Q: What is the aspartate surrounded by positive charges in the middle of this site? The target is a TfoX/Sxy family protein from Vibrio crassostreae.

Target: MISCESDKLVLSKKETRFKDLPNLRLSTVKLLLKAGINDVNKLRLVGSVSACLAINQVHNIEISEQFLLSIEGAIRGVHWSTFSQGIRSELWLEYVDARSCIDVVLRCSDCVE

Starting minibinder: MSEEKIIKYLKARIKILKKEAAKIIQSYKENGNSKEELQELADRILERMFSKFKKYHSSEGYKKVEKEAEKEIYSLIN

Folding the sequences together gives this model.
Amino acid sequence: MISCESDKLVLSKKETRFKDLPNLRLSTVKLLLKAGINDVNKLRLVGSVSACLAINQVHNIEISEQFLLSIEGAIRGVHWSTFSQGIRSELWLEYVDARSCIDVVLRCSDCVE
Amino acid sequence: MSEEKIIKYLKARIKILKKEAAKIIQSYKENGNSKEELQELADRILERMFSKFKKYHSSEGYKKVEKEAEKEIYSLIN
């Protein structure tokens, strides 16, 4: 009884697929997979900013704010358009900050952390 | 890393972040956000710019860069 409910919850979480999440087009799922983010649990673990950084670095494509919000919405289970202006700006600044650290390090061989 | 290298790195990073910050602040203004909301946004932007470098706060170079960034960001909301 309790074991059966536990097993069902575990199987449900393990079987949650990208197609079950809002906002994610097939093309976006392919980008995630090729960047090494190969299931929903991994996506939730790394977060939207890190996922977008991986996609940016692996595929050499520019990340839009809407693309970032689509992934964050997928993680949270909400449509990206429902995010407040504050959440959008904070998330975008977090991504730009993280990317700027990578960009500056690559341009400055003497900059060591 | 030397103080000179840290300040150079910080300046390069702020240049990138300032460009994006200006876009966000302009969007808030166009949406009719209050002066208080714009002030809070500017404060958050500045916190993000410097949070990883707070251990250098006693450096004159850091203080100069921080003051210039504050002036630039706050000018965008007025």

A: That is D97, on the target helix facing the binder's two helices. It forms salt bridges with binder R13, R48 and K52. All structures and binding changes here are computed, not measured.

Q: Each step mutates the baseline, the best binder so far. Does it bind better with A12M?

A: No, predicted binding is about the same. On the binder's first helix, alanine touches target V104, and methionine also reaches C108 without evident benefit. Only improvements are carried forward, so A12 stays.

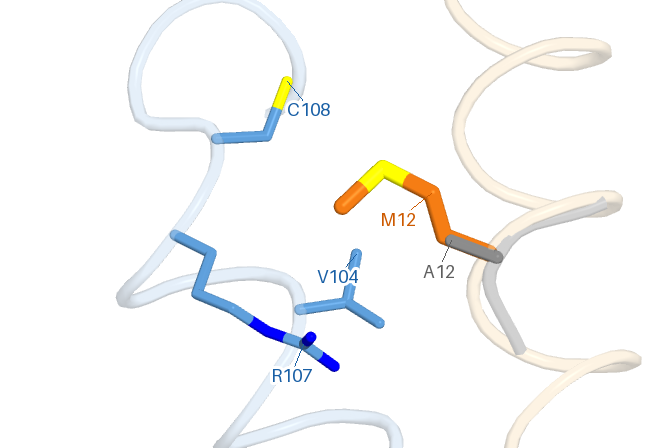
A12M near target V104, R107 and C108, with the old side chain gray, the new one orange and target residues blue. Only one of the repeated predictions is pictured each time, with dashes for its possible hydrogen bonds; the text goes by what most predictions agree on, which may be fewer bonds.

Q: Does the E20L+K52E variant hold on more tightly?

A: Seemingly not; its predicted grip loosens. Binder E20 hydrogen-bonds to target W92 and touches V96, while K52, on the second helix, pairs with target D97. The variant cannot be placed reliably. Repulsion from D97 is plausible, but either mutation could be responsible.

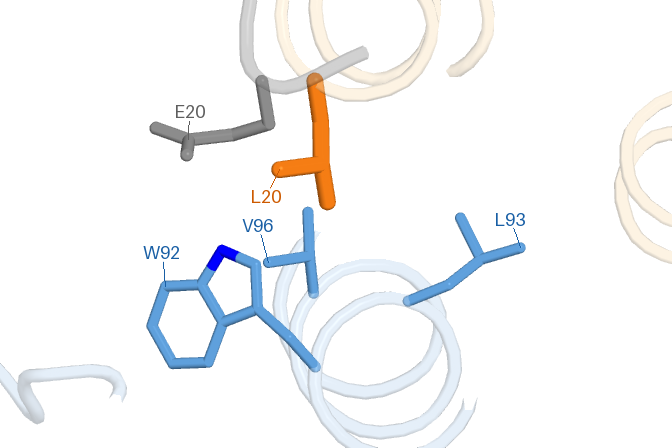
E20L beside target W92, L93 and V96.

Q: Should K5R be avoided?

A: Not necessarily; it is predicted to be neutral. Neither side chain, early in the first helix, keeps a lasting contact with the target here.

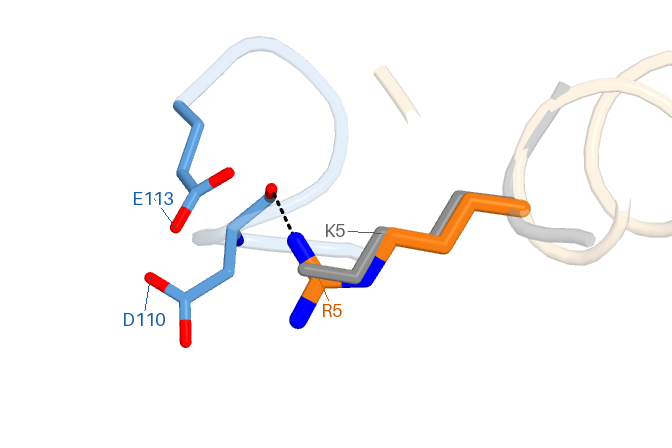
K5R with target D110 and E113.

Q: Is binding better with E20K+R44D?

A: No, it is predicted to be far worse. Binder E20 meets target W92 and V96, and second-helix R44 grazes target G86, S89 and E90. The reversals might set like charges against target R99 and E90, though there is no dependable structure to check.

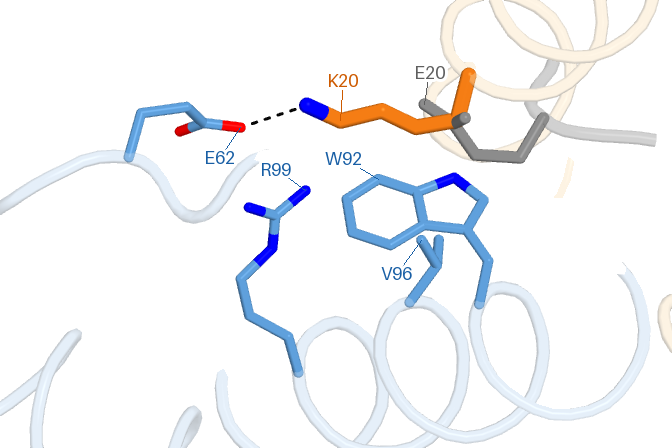
E20K with target W92, V96 and R99.

Q: Does Y9M+K52R tighten the hold?

A: Seemingly yes, in the predictions. Binder Y9 rests on target V104, whereas M9 spreads across V104, V105 and C108, perhaps because a flexible chain fits this nonpolar patch. R52 keeps the bridge to target D97 and adds C101, and binder R13 gains a hydrogen bond to D97's backbone. Both mutations enter the baseline, their separate contributions unknown.

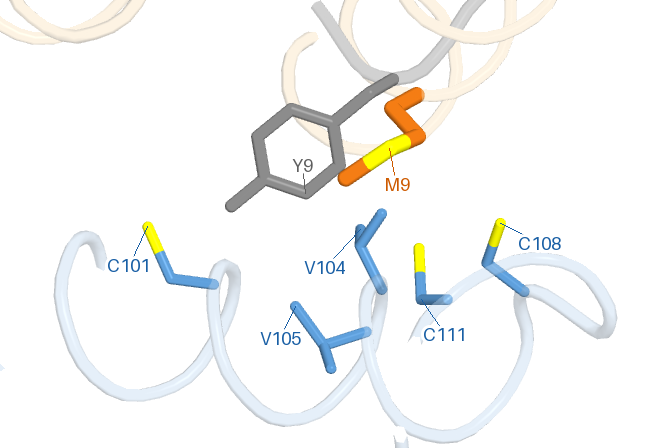
Y9M with target V104, V105 and C108.

Q: Should L17R+L41M be avoided?

A: Yes, computed binding drops sharply. First-helix L17 lies against target V96 and D97, while second-helix L41 just brushes target S89. The variant's placement is uncertain. Burying arginine's charge could be costly, but that is not separated from L41M.

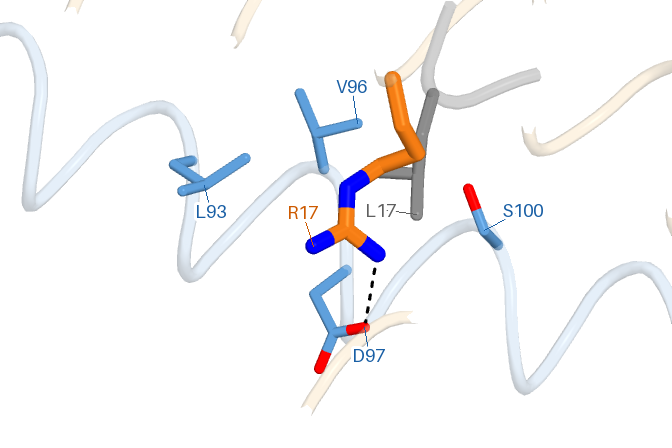
L17R among target L93, V96, D97 and S100.

Q: Does the binder do better with M1E?

A: No, expected binding is similar. In the baseline, the terminal methionine has no stable partner, and glutamate only skims target V112. Binder R52 settles against target D97, while R13 loses its bond to that residue's backbone.

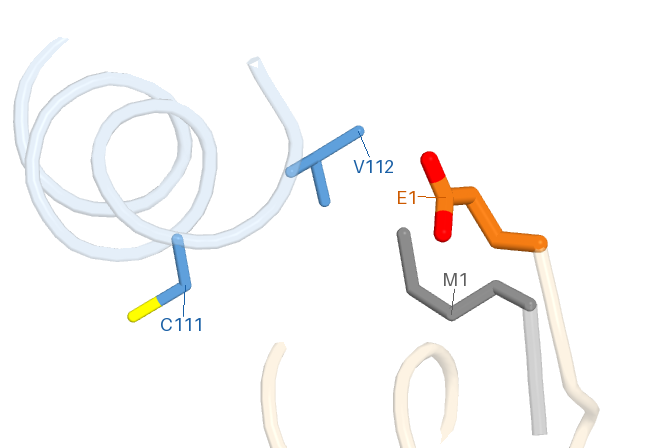
M1E near target C111 and V112.

Q: Does the I16L+N31F variant grip more tightly?

A: Seemingly not; the modelled hold weakens. On the first helix, leucine touches target S100 as isoleucine does, and phenylalanine leans on target Q85, which asparagine hardly reaches. Binder R13 loses its packing against S100, which may matter, but neither mutation can be singled out.

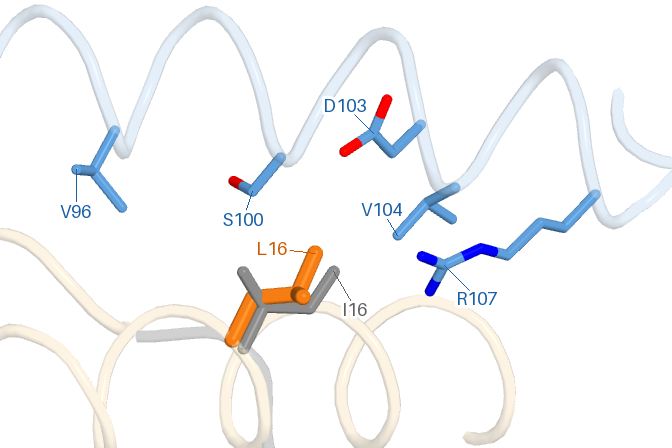
I16L with target S100, D103 and V104.

Q: Should L17M be avoided?

A: No, it boosts predicted binding and joins the baseline. Methionine keeps leucine's contact with target D97 but loses V96. Binder R52 gains packing on D97, and R13 loses its hydrogen bond to that backbone. These shifts do not readily explain the gain.

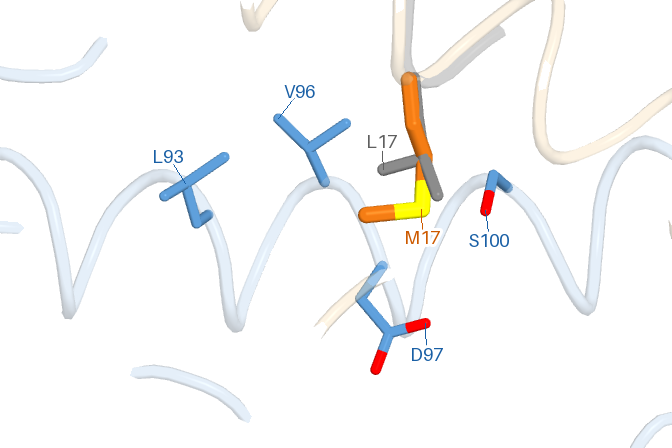
L17M among target L93, V96, D97 and S100.

Q: Is binding better with I16K?

A: No, the prediction is worse. Lysine trades isoleucine's contact with target S100 for a salt bridge to D103, and binder N31 meets target Q85. However, binder R13 stops packing against target S100 and C101, as does R52 against D97. Those losses may outweigh the new charge pair.

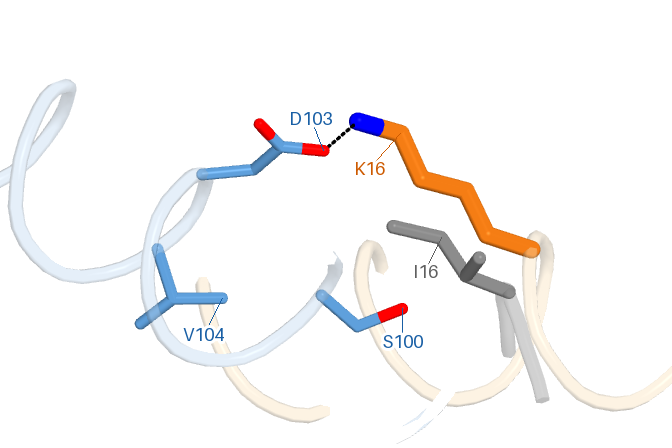
I16K with target S100, D103 and V104.

Q: Does R13L+I16T hold on more tightly?

A: Seemingly not; the computed grip slackens. Leucine retains R13's contacts with target S100 and C101 but cannot pair with D97, a plausible cost. Threonine still touches S100, though it may share the blame. Binder M17 gains target V96, and Y28 loses packing on target S89.

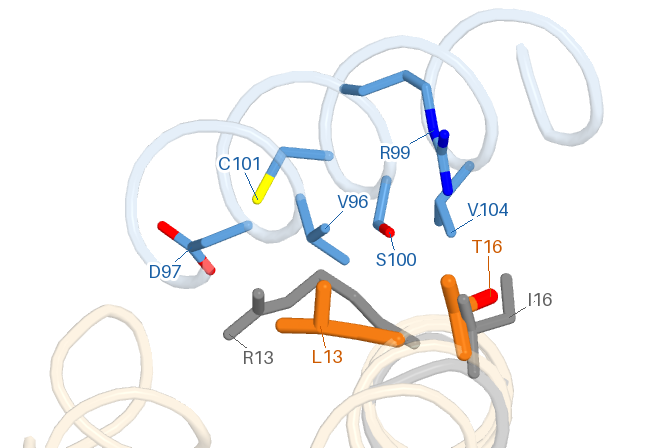
R13L+I16T with target D97, S100 and C101.

Q: Should I24M be avoided?

A: No, predicted binding improves, so the baseline takes it. On the first helix, I24 touches only target L93 at this stage, while methionine reaches S89, W92 and L93. Its longer chain probably covers this largely hydrophobic surface more fully.

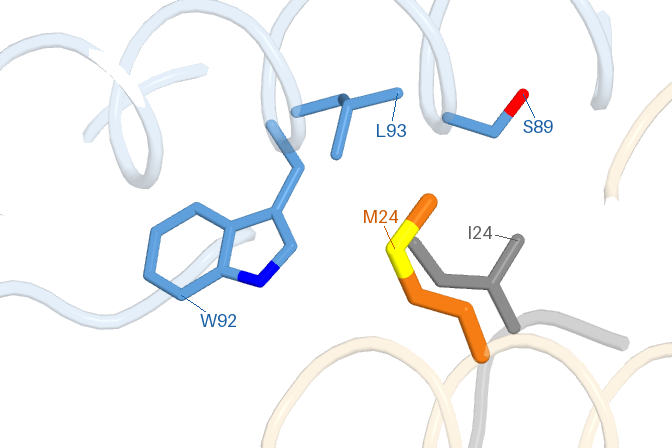
I24M beside target S89, W92 and L93.

Q: Does the binder bind better with A12M+R13Y?

A: No, it is modelled as about the same. A12 grazes target V104 and R107, whereas methionine lies against both and C108. Tyrosine hydrogen-bonds to target D97 and keeps packing on S100 and C101, but gives up arginine's salt bridge, V104 contact and hydrogen bonds to S100 and the D97 backbone. Binder M17 gains target V96. Gains and losses may cancel.

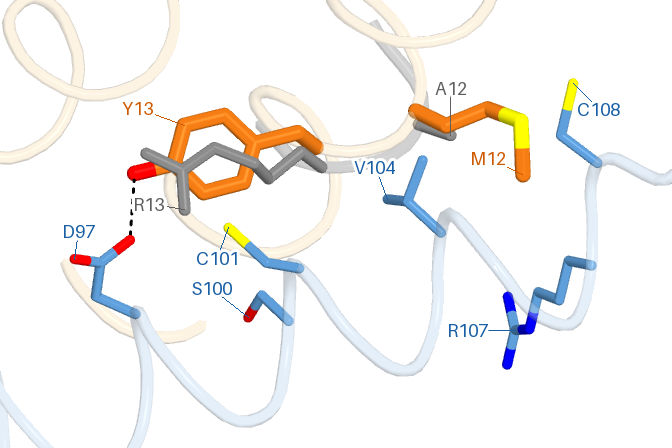
A12M+R13Y with target D97, S100, V104, R107 and C108.

Q: Does L10M+S58D give a tighter hold?

A: Seemingly not; the predicted grip stays similar. Binder positions 10, in the first helix, and 58, in a loop, have no persistent target partner before or after.

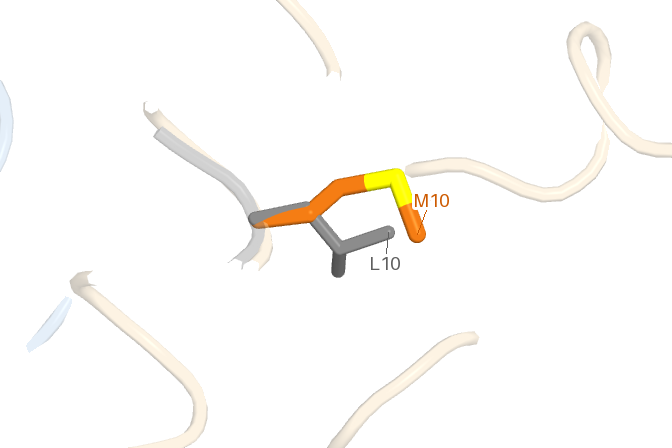
L10M, with no target residue near enough to draw.

Q: Should I16K+E30D be avoided?

A: Not necessarily; the expected effect is neutral. Lysine keeps the contact with target S100 and adds D103, but without a salt bridge, and nearby target R107 may repel it. Binder position 30, in the first helix, stays out of the interface either way.

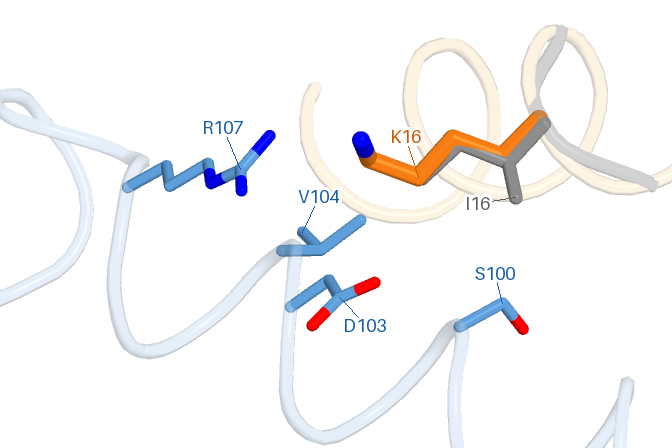
I16K with target S100, D103, V104 and R107.

Q: Is binding better with R13Y+I16K?

A: Yes, it is predicted to be better, and this becomes the baseline. Y13 replaces arginine's polar network with a hydrogen bond to target D97, still touching S100 and C101. K16 keeps target S100 and bridges to D103. Binder M17 gains target V96 and S100, while E20 swaps its bond to target W92 for a salt bridge with R99. Neither mutation brings a gain in its earlier settings, so they may depend on each other.

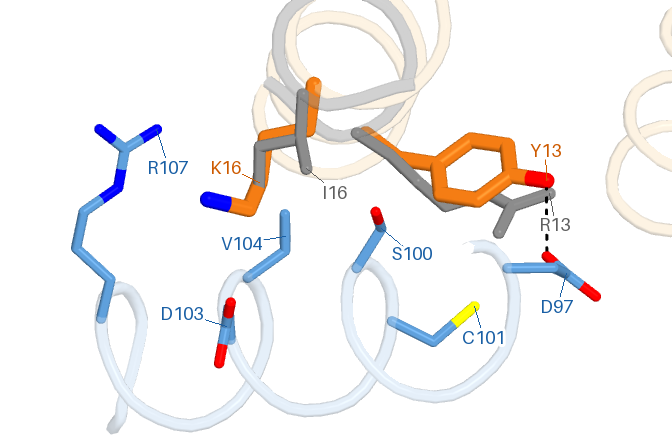
R13Y+I16K with target D97, S100, C101 and D103.

Q: Does the N33S variant hold on more tightly?

A: Seemingly not; its modelled grip loosens. In the loop between the binder's helices, both asparagine and serine hydrogen-bond to target Q85, so the contacts leave the loss unexplained.

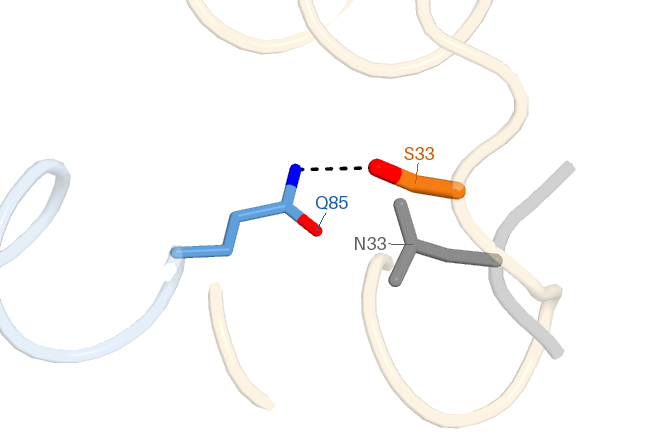
N33S beside target Q85.

Q: Which design is best overall?

A: The one carrying Y9M+R13Y+I16K+M17's parent change, L17M, together with I24M+K52R. It is predicted to bind far better than the start, with a confidently modelled interface.

Final sequence: MSEEKIIKMLKAYIKKMKKEAAKMIQSYKENGNSKEELQELADRILERMFSRFKKYHSSEGYKKVEKEAEKEIYSLIN

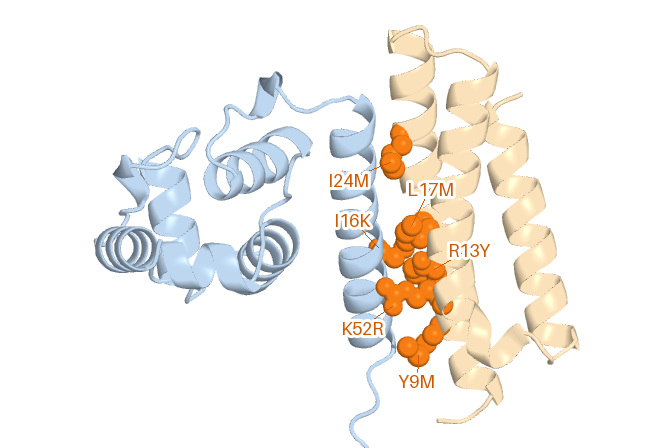
The final complex, with the target pale blue, the binder pale orange and side chains that differ from the start as orange spheres.

Q: What does this target want from a binder?

A: The predictions favor flexible nonpolar side chains along its helix: binder M24 against target W92 and L93, M17 against V96 and D97, and M9, introduced alongside R52, against V104 and C108.

They also favor partners for its charges. Binder R48 and R52 bridge to target D97, R44 to E90, K5 to D110, and acidic E20 to R99. Binder Y13 and K16 are favored as a pair, serving target D97 and D103. At one end, binder Y28 and N33 hydrogen-bond to target S89 and Q85, respectively.

The predictions argue against N33S and against adding K16 without Y13. They also disfavor the combinations that replace binder E20 while making position 44 or 52 acidic, put arginine at 17, or include leucine or threonine at 16, although individual blame there is uncertain. Extra contact alone, as with A12M, need not improve predicted binding.